The target was a nucleotidyltransferase domain protein from Betaproteobacteria.

Target sequence: MAWIDEAALCLTGKLPEGSRLIVFGSQARGDARLDSDVDLLVIEPEVSNRFAEMARISTLLGQKLIPADVVVLSAAAFERQKSIINTLAWRADREGSLHEFAA

Starting minibinder sequence: MSEVEELRRLVKEAFAEAGERAYEDFKHLAYAAAENIESVEEAKQLLEFLSKSSDPDLQIVYKILKKRFEKWEAQQ

Predicted structure:
């Protein structure tokens, strides 16, 4: 998973403290059958405008030539949505791989 | 139909009306908005983000969504 290690390095220090990265889809499992429009779910403790944050993160990754498709959720939104079957959060919670930031 | 489902429908329709290119180029934004919006406040945040975009396709989405949202809001 070379791109995820590069993405995590790129985002180190660029996200609020307590943010989590969840990788899923074919890249998380190595399963070429899984069609996912999202490669990376970024969960932040609080988010004022998650659409603007999504764009900000995509720009940071693009500057390092990492073409990841990103969605942002607040921690509260993630907790609410993960109980709803087949939402992004539900799939991320069940199928995704939590990726730790480098120290 | 719940308020949230109506908002998601407005977003989905705005991307569809803006054209296939807008949807294909910005499908992750469309997904985050059309499938994940949970409130009127998030719909307003989407409109604010779109209004500031320099992308011509997103400006088309903005103009369509703004008109539909204002009509929807006036009916609440």
């Amino acid at each position: 998973m070379a791109w995820i290690d590069e993405a995590a390095l790129c985002l180190t220090g660029k996200l609020p403290e307590g943010s989590r990265l969840i990788v899923f889809g074919s890249q998380a499992r190595g399963d070429a059958r899984l069609d996912s429009d999202v490669d990376l779910l970024v969960i932040e403790p609080e988010v004022s405008n998650r659409f603007a944050e999504m764009a900000r993160i995509s720009t940071l990754l693009g500057q390092k030539l990492i073409p990841a498709d990103v969605v942002v959720l607040s921690a509260a939104a993630f907790e609410r949505q993960k109980s709803i079957i087949n939402t992004l959060a539900w799939r991320a919670d069940r199928e995704g791989s939590l990726h730790e930031f480098a120290a | 139909m719940s308020e949230v489902e109506e908002l998601r429908r407005l977003v989905k329709e705005a991307f569809a009306e803006a054209g296939e290119r807008a949807y294909e180029d910005f499908k992750h934004l469309a997904y985050a908005a059309a499938e994940n919006i949970e409130s009127v406040e998030e719909a307003k945040q989407l409109l604010e983000f779109l209004s500031k975009s320099s992308d011509p396709d997103l400006q088309i989405v903005y103009k369509i969504l703004k008109k539909r949202f204002e009509k929807w809001e006036a009916q609440q």

Every structure and every effect on binding described here came from computation, not from experiment.

## Variant 1: E38Q

E38, in a binder loop, formed a salt bridge with the target's R80. Changed to glutamine, it left the design behind the baseline, initially the starting sequence, in the prediction. Q38 lay against the target's Q81 and made no bridge. Glutamine has nearly the shape of glutamate, so the missing charge was the likely cause.

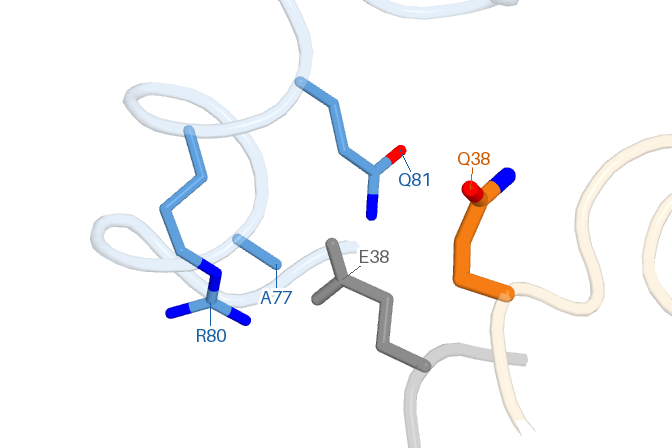
E38Q near target residues A77, R80 and Q81, with the old side chain in gray, the new one in orange and the target's residues in blue. Throughout, dashed lines are the polar contacts of just the one model drawn; the text follows the consensus of the predictions, so the two can differ.

## Variant 2: F49W

This edit enlarged F49, which reached from binder helix 4 to the target's F51 and A55. The variant came out about level in the prediction and was not kept. W49 added contacts with the target's A52 and M54 and a hydrogen bond to its F51 backbone, none of which brought an evident advantage.

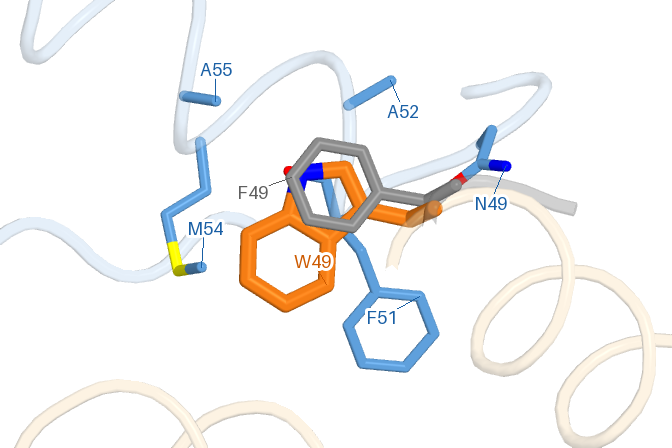
F49W with target residues F51, A52, M54 and A55.

## Variant 3: E38Y

Tyrosine replaced the loop glutamate that paired with the target's R80. The prediction put this variant behind. Y38 packed against the target's Q81 and hydrogen-bonded to it. Elsewhere, binder Q45 gained a hydrogen bond to the target's R50 backbone, and binder A32 left the target's V71. The new bonds apparently could not replace the ion pair.

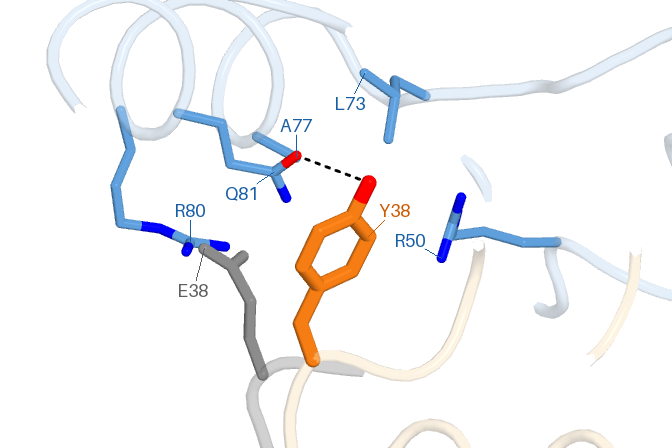
E38Y with target residues R50, A77, R80 and Q81.

## Variant 4: K27M/E38Q

K27, in binder helix 3, rested against the target's D37, while binder E38 bridged to the target's R80. With both edited, the design came out far behind in the prediction. The binder shifted, M27 found no lasting contact, Q38 only grazed the target's Q81, and binder A32 lost the target's V71. Since E38Q alone had cost less, removing a positive charge near an aspartate probably added to the loss.

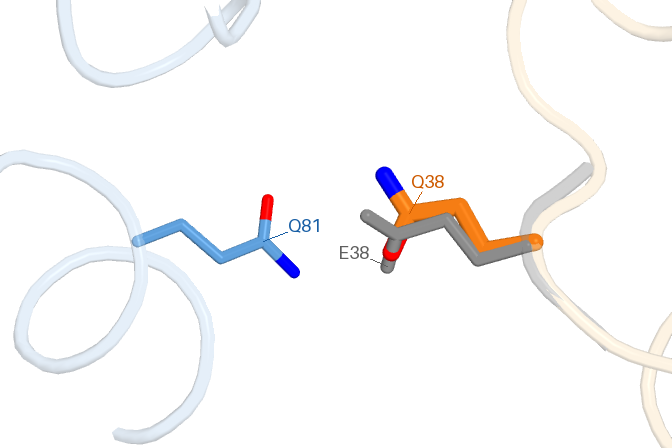
E38Q beside the target's Q81, with the old binder superimposed on the new pose.

## Variant 5: E38I

A branched hydrocarbon took the place of binder E38, the partner of the target's R80. It came out behind in the prediction. I38 scarcely reached the target's Q81, and the target's R50 lost its bonds to binder N36 and E42. Removing one salt bridge seemed to have unsettled the polar contacts nearby.

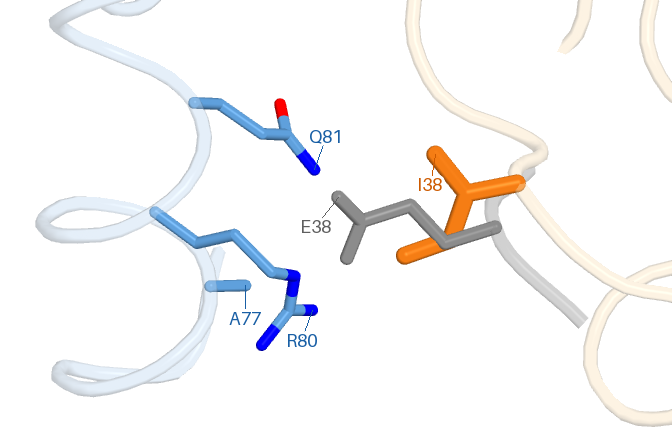
E38I with target residues A77, R80 and Q81.

## Variant 6: A33V

A33, in binder helix 3, sat against the target's F51. Enlarging it to valine put the variant behind in the prediction. V33 touched the same residue, so the contacts did not explain the result, although a β-branched side chain may have crowded the site or suited the helix less well.

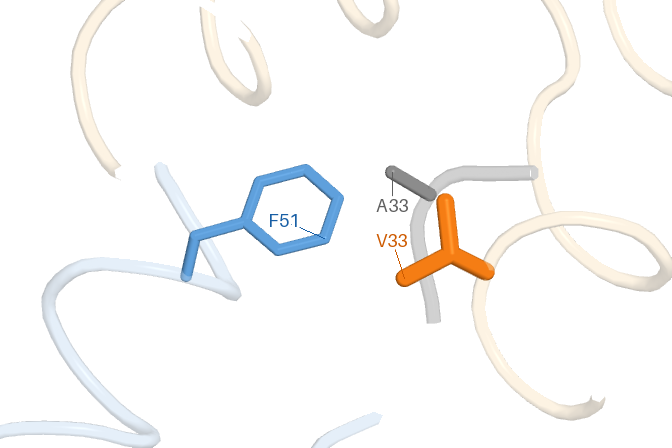
A33V beside the target's F51.

## Variant 7: E38K

This edit reversed the charge of the binder residue paired with the target's R80. The variant fell far behind in the prediction, and the binder could not be placed reliably on the target. Repulsion between lysine and arginine would fit the series, in which neutral replacements hurt and a positive one hurt more.

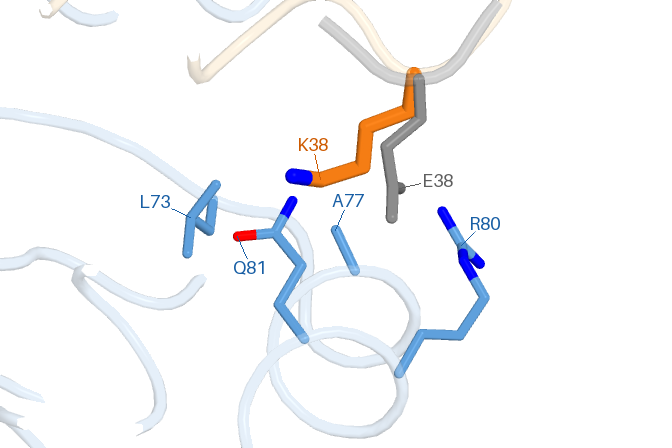
E38K overlaid on the earlier design's pose, with target residues L73, A77, R80 and Q81.

## Variant 8: L46Q

L46, in binder helix 4, packed against the target's F51. With glutamine there, the design came out far behind in the prediction. No dependable binding arrangement emerged. A polar amide was presumably a poor substitute for leucine in a hydrophobic contact with an aromatic ring.

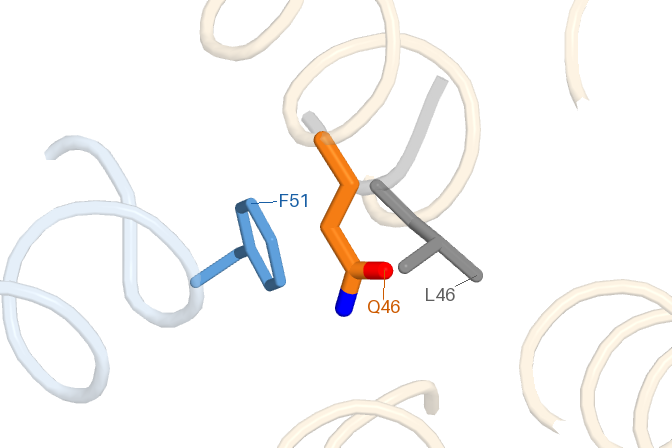
L46Q beside the target's F51.

## Variant 9: F49L

Leucine replaced the binder ring that touched the target's F51 and A55. The prediction was essentially a tie, and F49 stayed. L49 retained only the contact with F51. Together with the tryptophan result, this suggested that hydrophobic cover for that ring mattered more here than exact size.

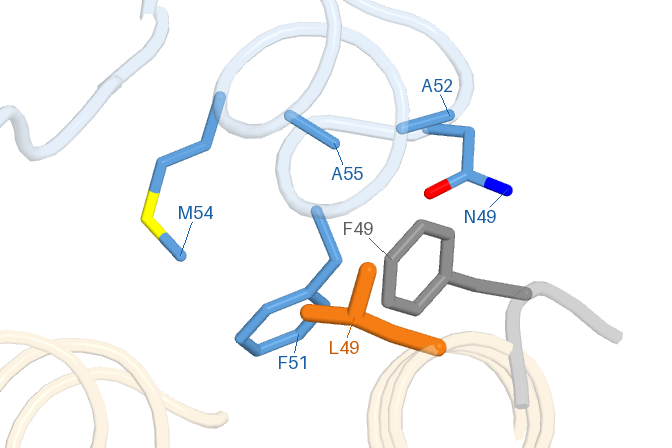
F49L with target residues F51, A52, M54 and A55.

## Variant 10: A32K

A32, in binder helix 3, touched the target's V71 and hydrogen-bonded through its backbone to the target's R50. The lysine variant came out far behind in the prediction, even though K32 formed a salt bridge with the target's D39 and lay against its D69 and V71. The backbone bond was gone, suggesting that a long side chain hindered the close approach of the helix.

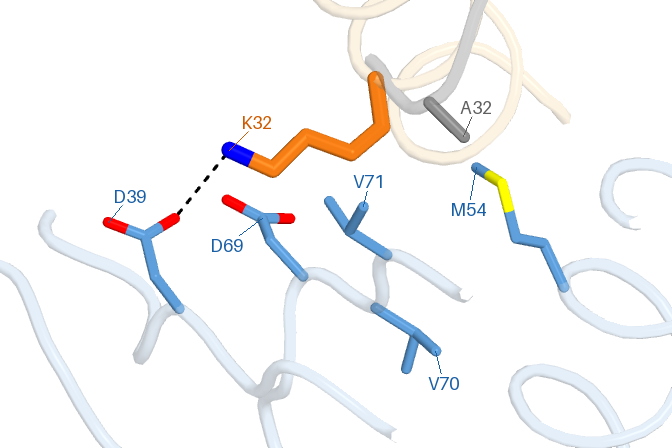
A32K with target residues D39, D69 and V71, the old binder superimposed on the new pose.

## Variant 11: E42Y/L46A

Two residues of binder helix 4 changed together: E42, which formed a salt bridge with the target's R50, and L46, which touched its F51. The pair came out far behind in the prediction. In a shifted pose, Y42 lay against the target's R50 and F51, and A46 still reached F51. Binder A32 and N36 made new contacts, but the salt bridges to the target's R50 and R80 both vanished. Their loss probably contributed, though the effects of the edits could not be separated.

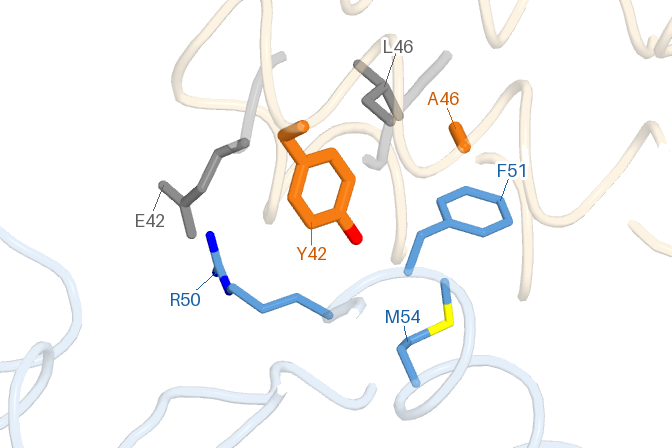
E42Y/L46A with target residues R50, F51 and M54.

## Variant 12: N36T/K71E

N36, in binder helix 3, made a backbone hydrogen bond to the target's R50, whereas K71, in binder helix 5, had no persistent target contact. This variant came out ahead in the prediction and replaced the starting design as the baseline.

T36 kept the backbone bond, added another to the target's Q81, bonded to R50 through its side chain, and packed against the target's L73 and L88. Binder A32 also gained the target's M54. Threonine's hydroxyl and methyl groups plausibly suited this partly polar, partly hydrophobic patch, but neither edit was tested alone.

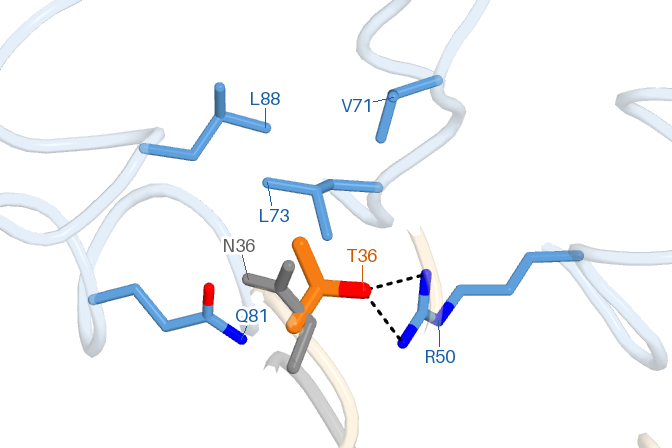
N36T with target residues R50, L73, Q81 and L88.

## Variant 13: H28R

H28, in binder helix 3, lay against the target's D69. Arginine there came out behind the new baseline in the prediction. R28 formed salt bridges with the target's D37 and D69, and binder E35 gained one with the target's R91, while binder Y31 lost the target's V38. The contacts did not readily explain the outcome, though exposed salt bridges often repay little of the cost of shedding water.

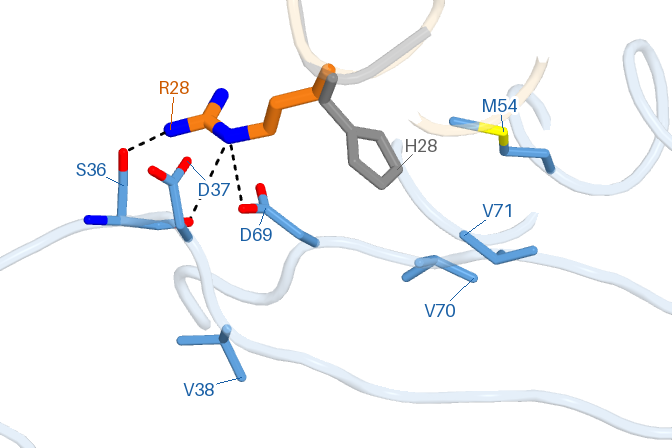
H28R with target residues D37, V38 and D69.

## Variant 14: Q45N

Q45, in binder helix 4, met a target loop, hydrogen-bonding to the backbone of S48 and engaging N49 through packing and a backbone hydrogen bond. Shortening it to asparagine brought the design out ahead in the prediction, and the edit joined the baseline. N45 made the same contacts, leaving the gain unexplained. Perhaps the shorter side chain gave up less freedom in making them.

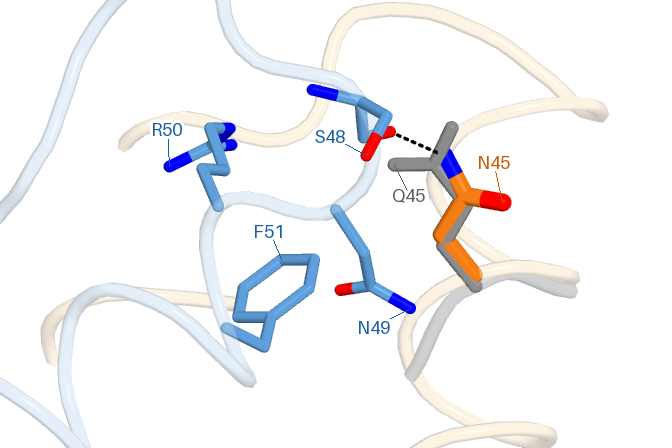
Q45N with target residues S48, N49, R50 and F51.

## Variant 15: I37L

I37, in the binder loop, touched the target's F51. Its isomer leucine came out roughly even in the prediction and was not adopted. L37 gave up that contact and merely brushed the target's R50, which suggested that this position contributed little.

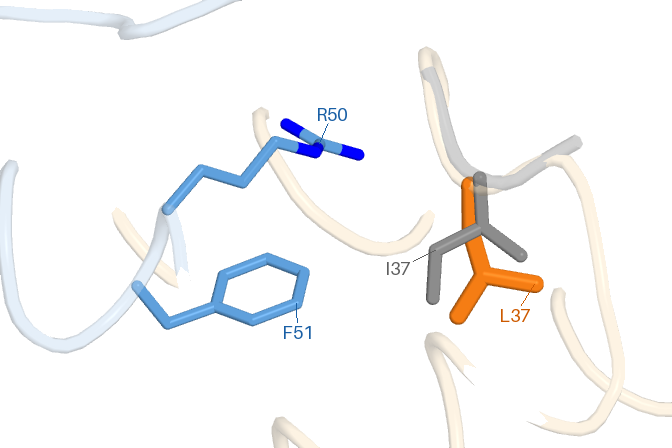
I37L with target residues R50 and F51.

## Variant 16: T36K/E48D

Binder T36 engaged the target's R50, L73, Q81 and L88, while E48, in binder helix 4, only skimmed the target's N49. Editing both left the variant far behind in the prediction, with no trustworthy placement on the target. A long, positive side chain beside R50 was the likelier cause, but a contribution from E48D could not be excluded.

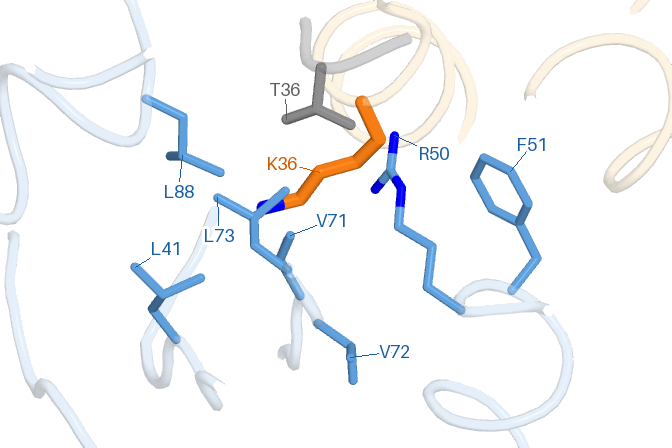
T36K overlaid on the earlier design's pose, with target residues R50, V71, L73 and L88.

## Variant 17: H28P

In the current baseline, binder H28 both touched the target's D69 and hydrogen-bonded to it. Proline came out ahead in the prediction and was carried forward. P28 kept the packing without the bond, and binder K27, L29 and Y31 gained contacts with the target's D37, F51 and L88, respectively. Proline often disrupts helices, but here its compact ring may have helped this stretch of helix 3 settle against the target.

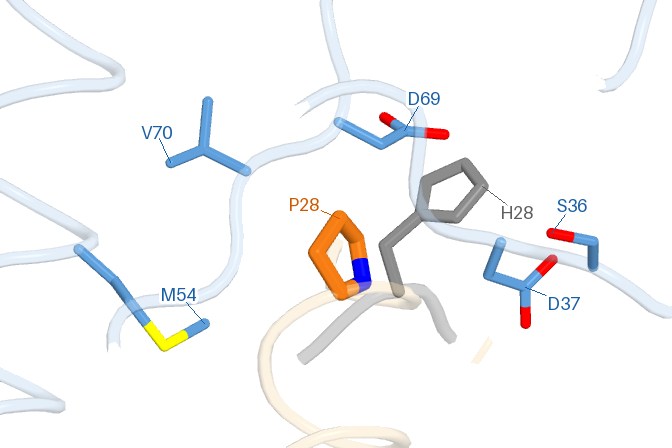
H28P with target residues D37, M54 and D69.

## Variant 18: I37L

The exchange of binder I37, still against the target's F51, was repeated with P28 present. The prediction again showed no appreciable change, so isoleucine remained. L37 made only glancing contact with the target's R50, and added packing between binder E42 and that arginine apparently made little difference.

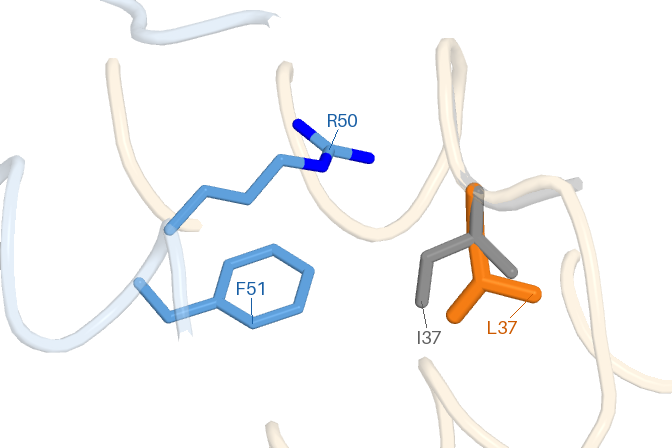
I37L beside the target's R50 and F51.

## Variant 19: E42Y

Binder E42, the salt-bridge partner of the target's R50, was changed to tyrosine with binder L46 left intact. The variant came out far behind in the prediction and yielded no reliable pose. This time the loss belonged to E42Y alone, probably because a bulky neutral ring could not balance the arginine's charge.

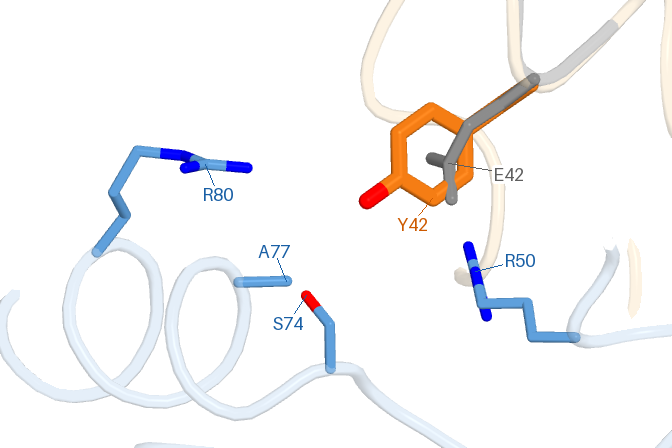
E42Y overlaid on the earlier design's pose, with target residues R50, S74, A77 and R80.

## The final design

The best design carried H28P/N36T/Q45N/K71E. It came out far ahead of the starting sequence in the prediction, with a confidently modelled interface.

Final sequence: MSEVEELRRLVKEAFAEAGERAYEDFKPLAYAAAETIESVEEAKNLLEFLSKSSDPDLQIVYKILKKRFEEWEAQQ

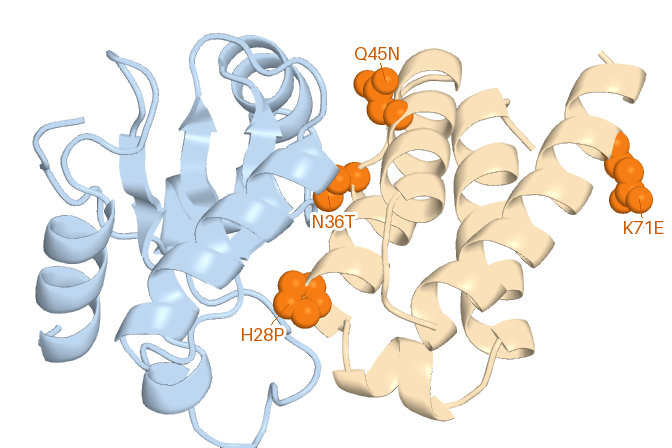
The whole final complex, with the target in pale blue, the binder in pale orange and the side chains that differ from the start as orange spheres.

## What the predictions favored

The predictions favored glutamates at binder positions 38 and 42, facing the target's R80 and R50. They also favored hydrophobic cover for the target's F51, supplied by binder L29, I37, L46 and F49. Within that group, position 46 did not tolerate glutamine, whereas 37 accepted leucine and 49 accepted leucine or tryptophan.

Elsewhere on the binder, compact side chains fared best: proline at 28, alanine at 32 and 33, asparagine at 45 and, with the caveat that it arrived alongside K71E, threonine at 36. Binder K27, beside the target's D37, seemed worth keeping.

The edits to avoid, for predicted binding, were those that removed either glutamate, made position 46 polar, enlarged position 32 or 33, or put a long, positive side chain at 28, 38 or probably 36. Preserving the pairings with R50 and R80 appeared more valuable than adding salt bridges to the target's aspartates.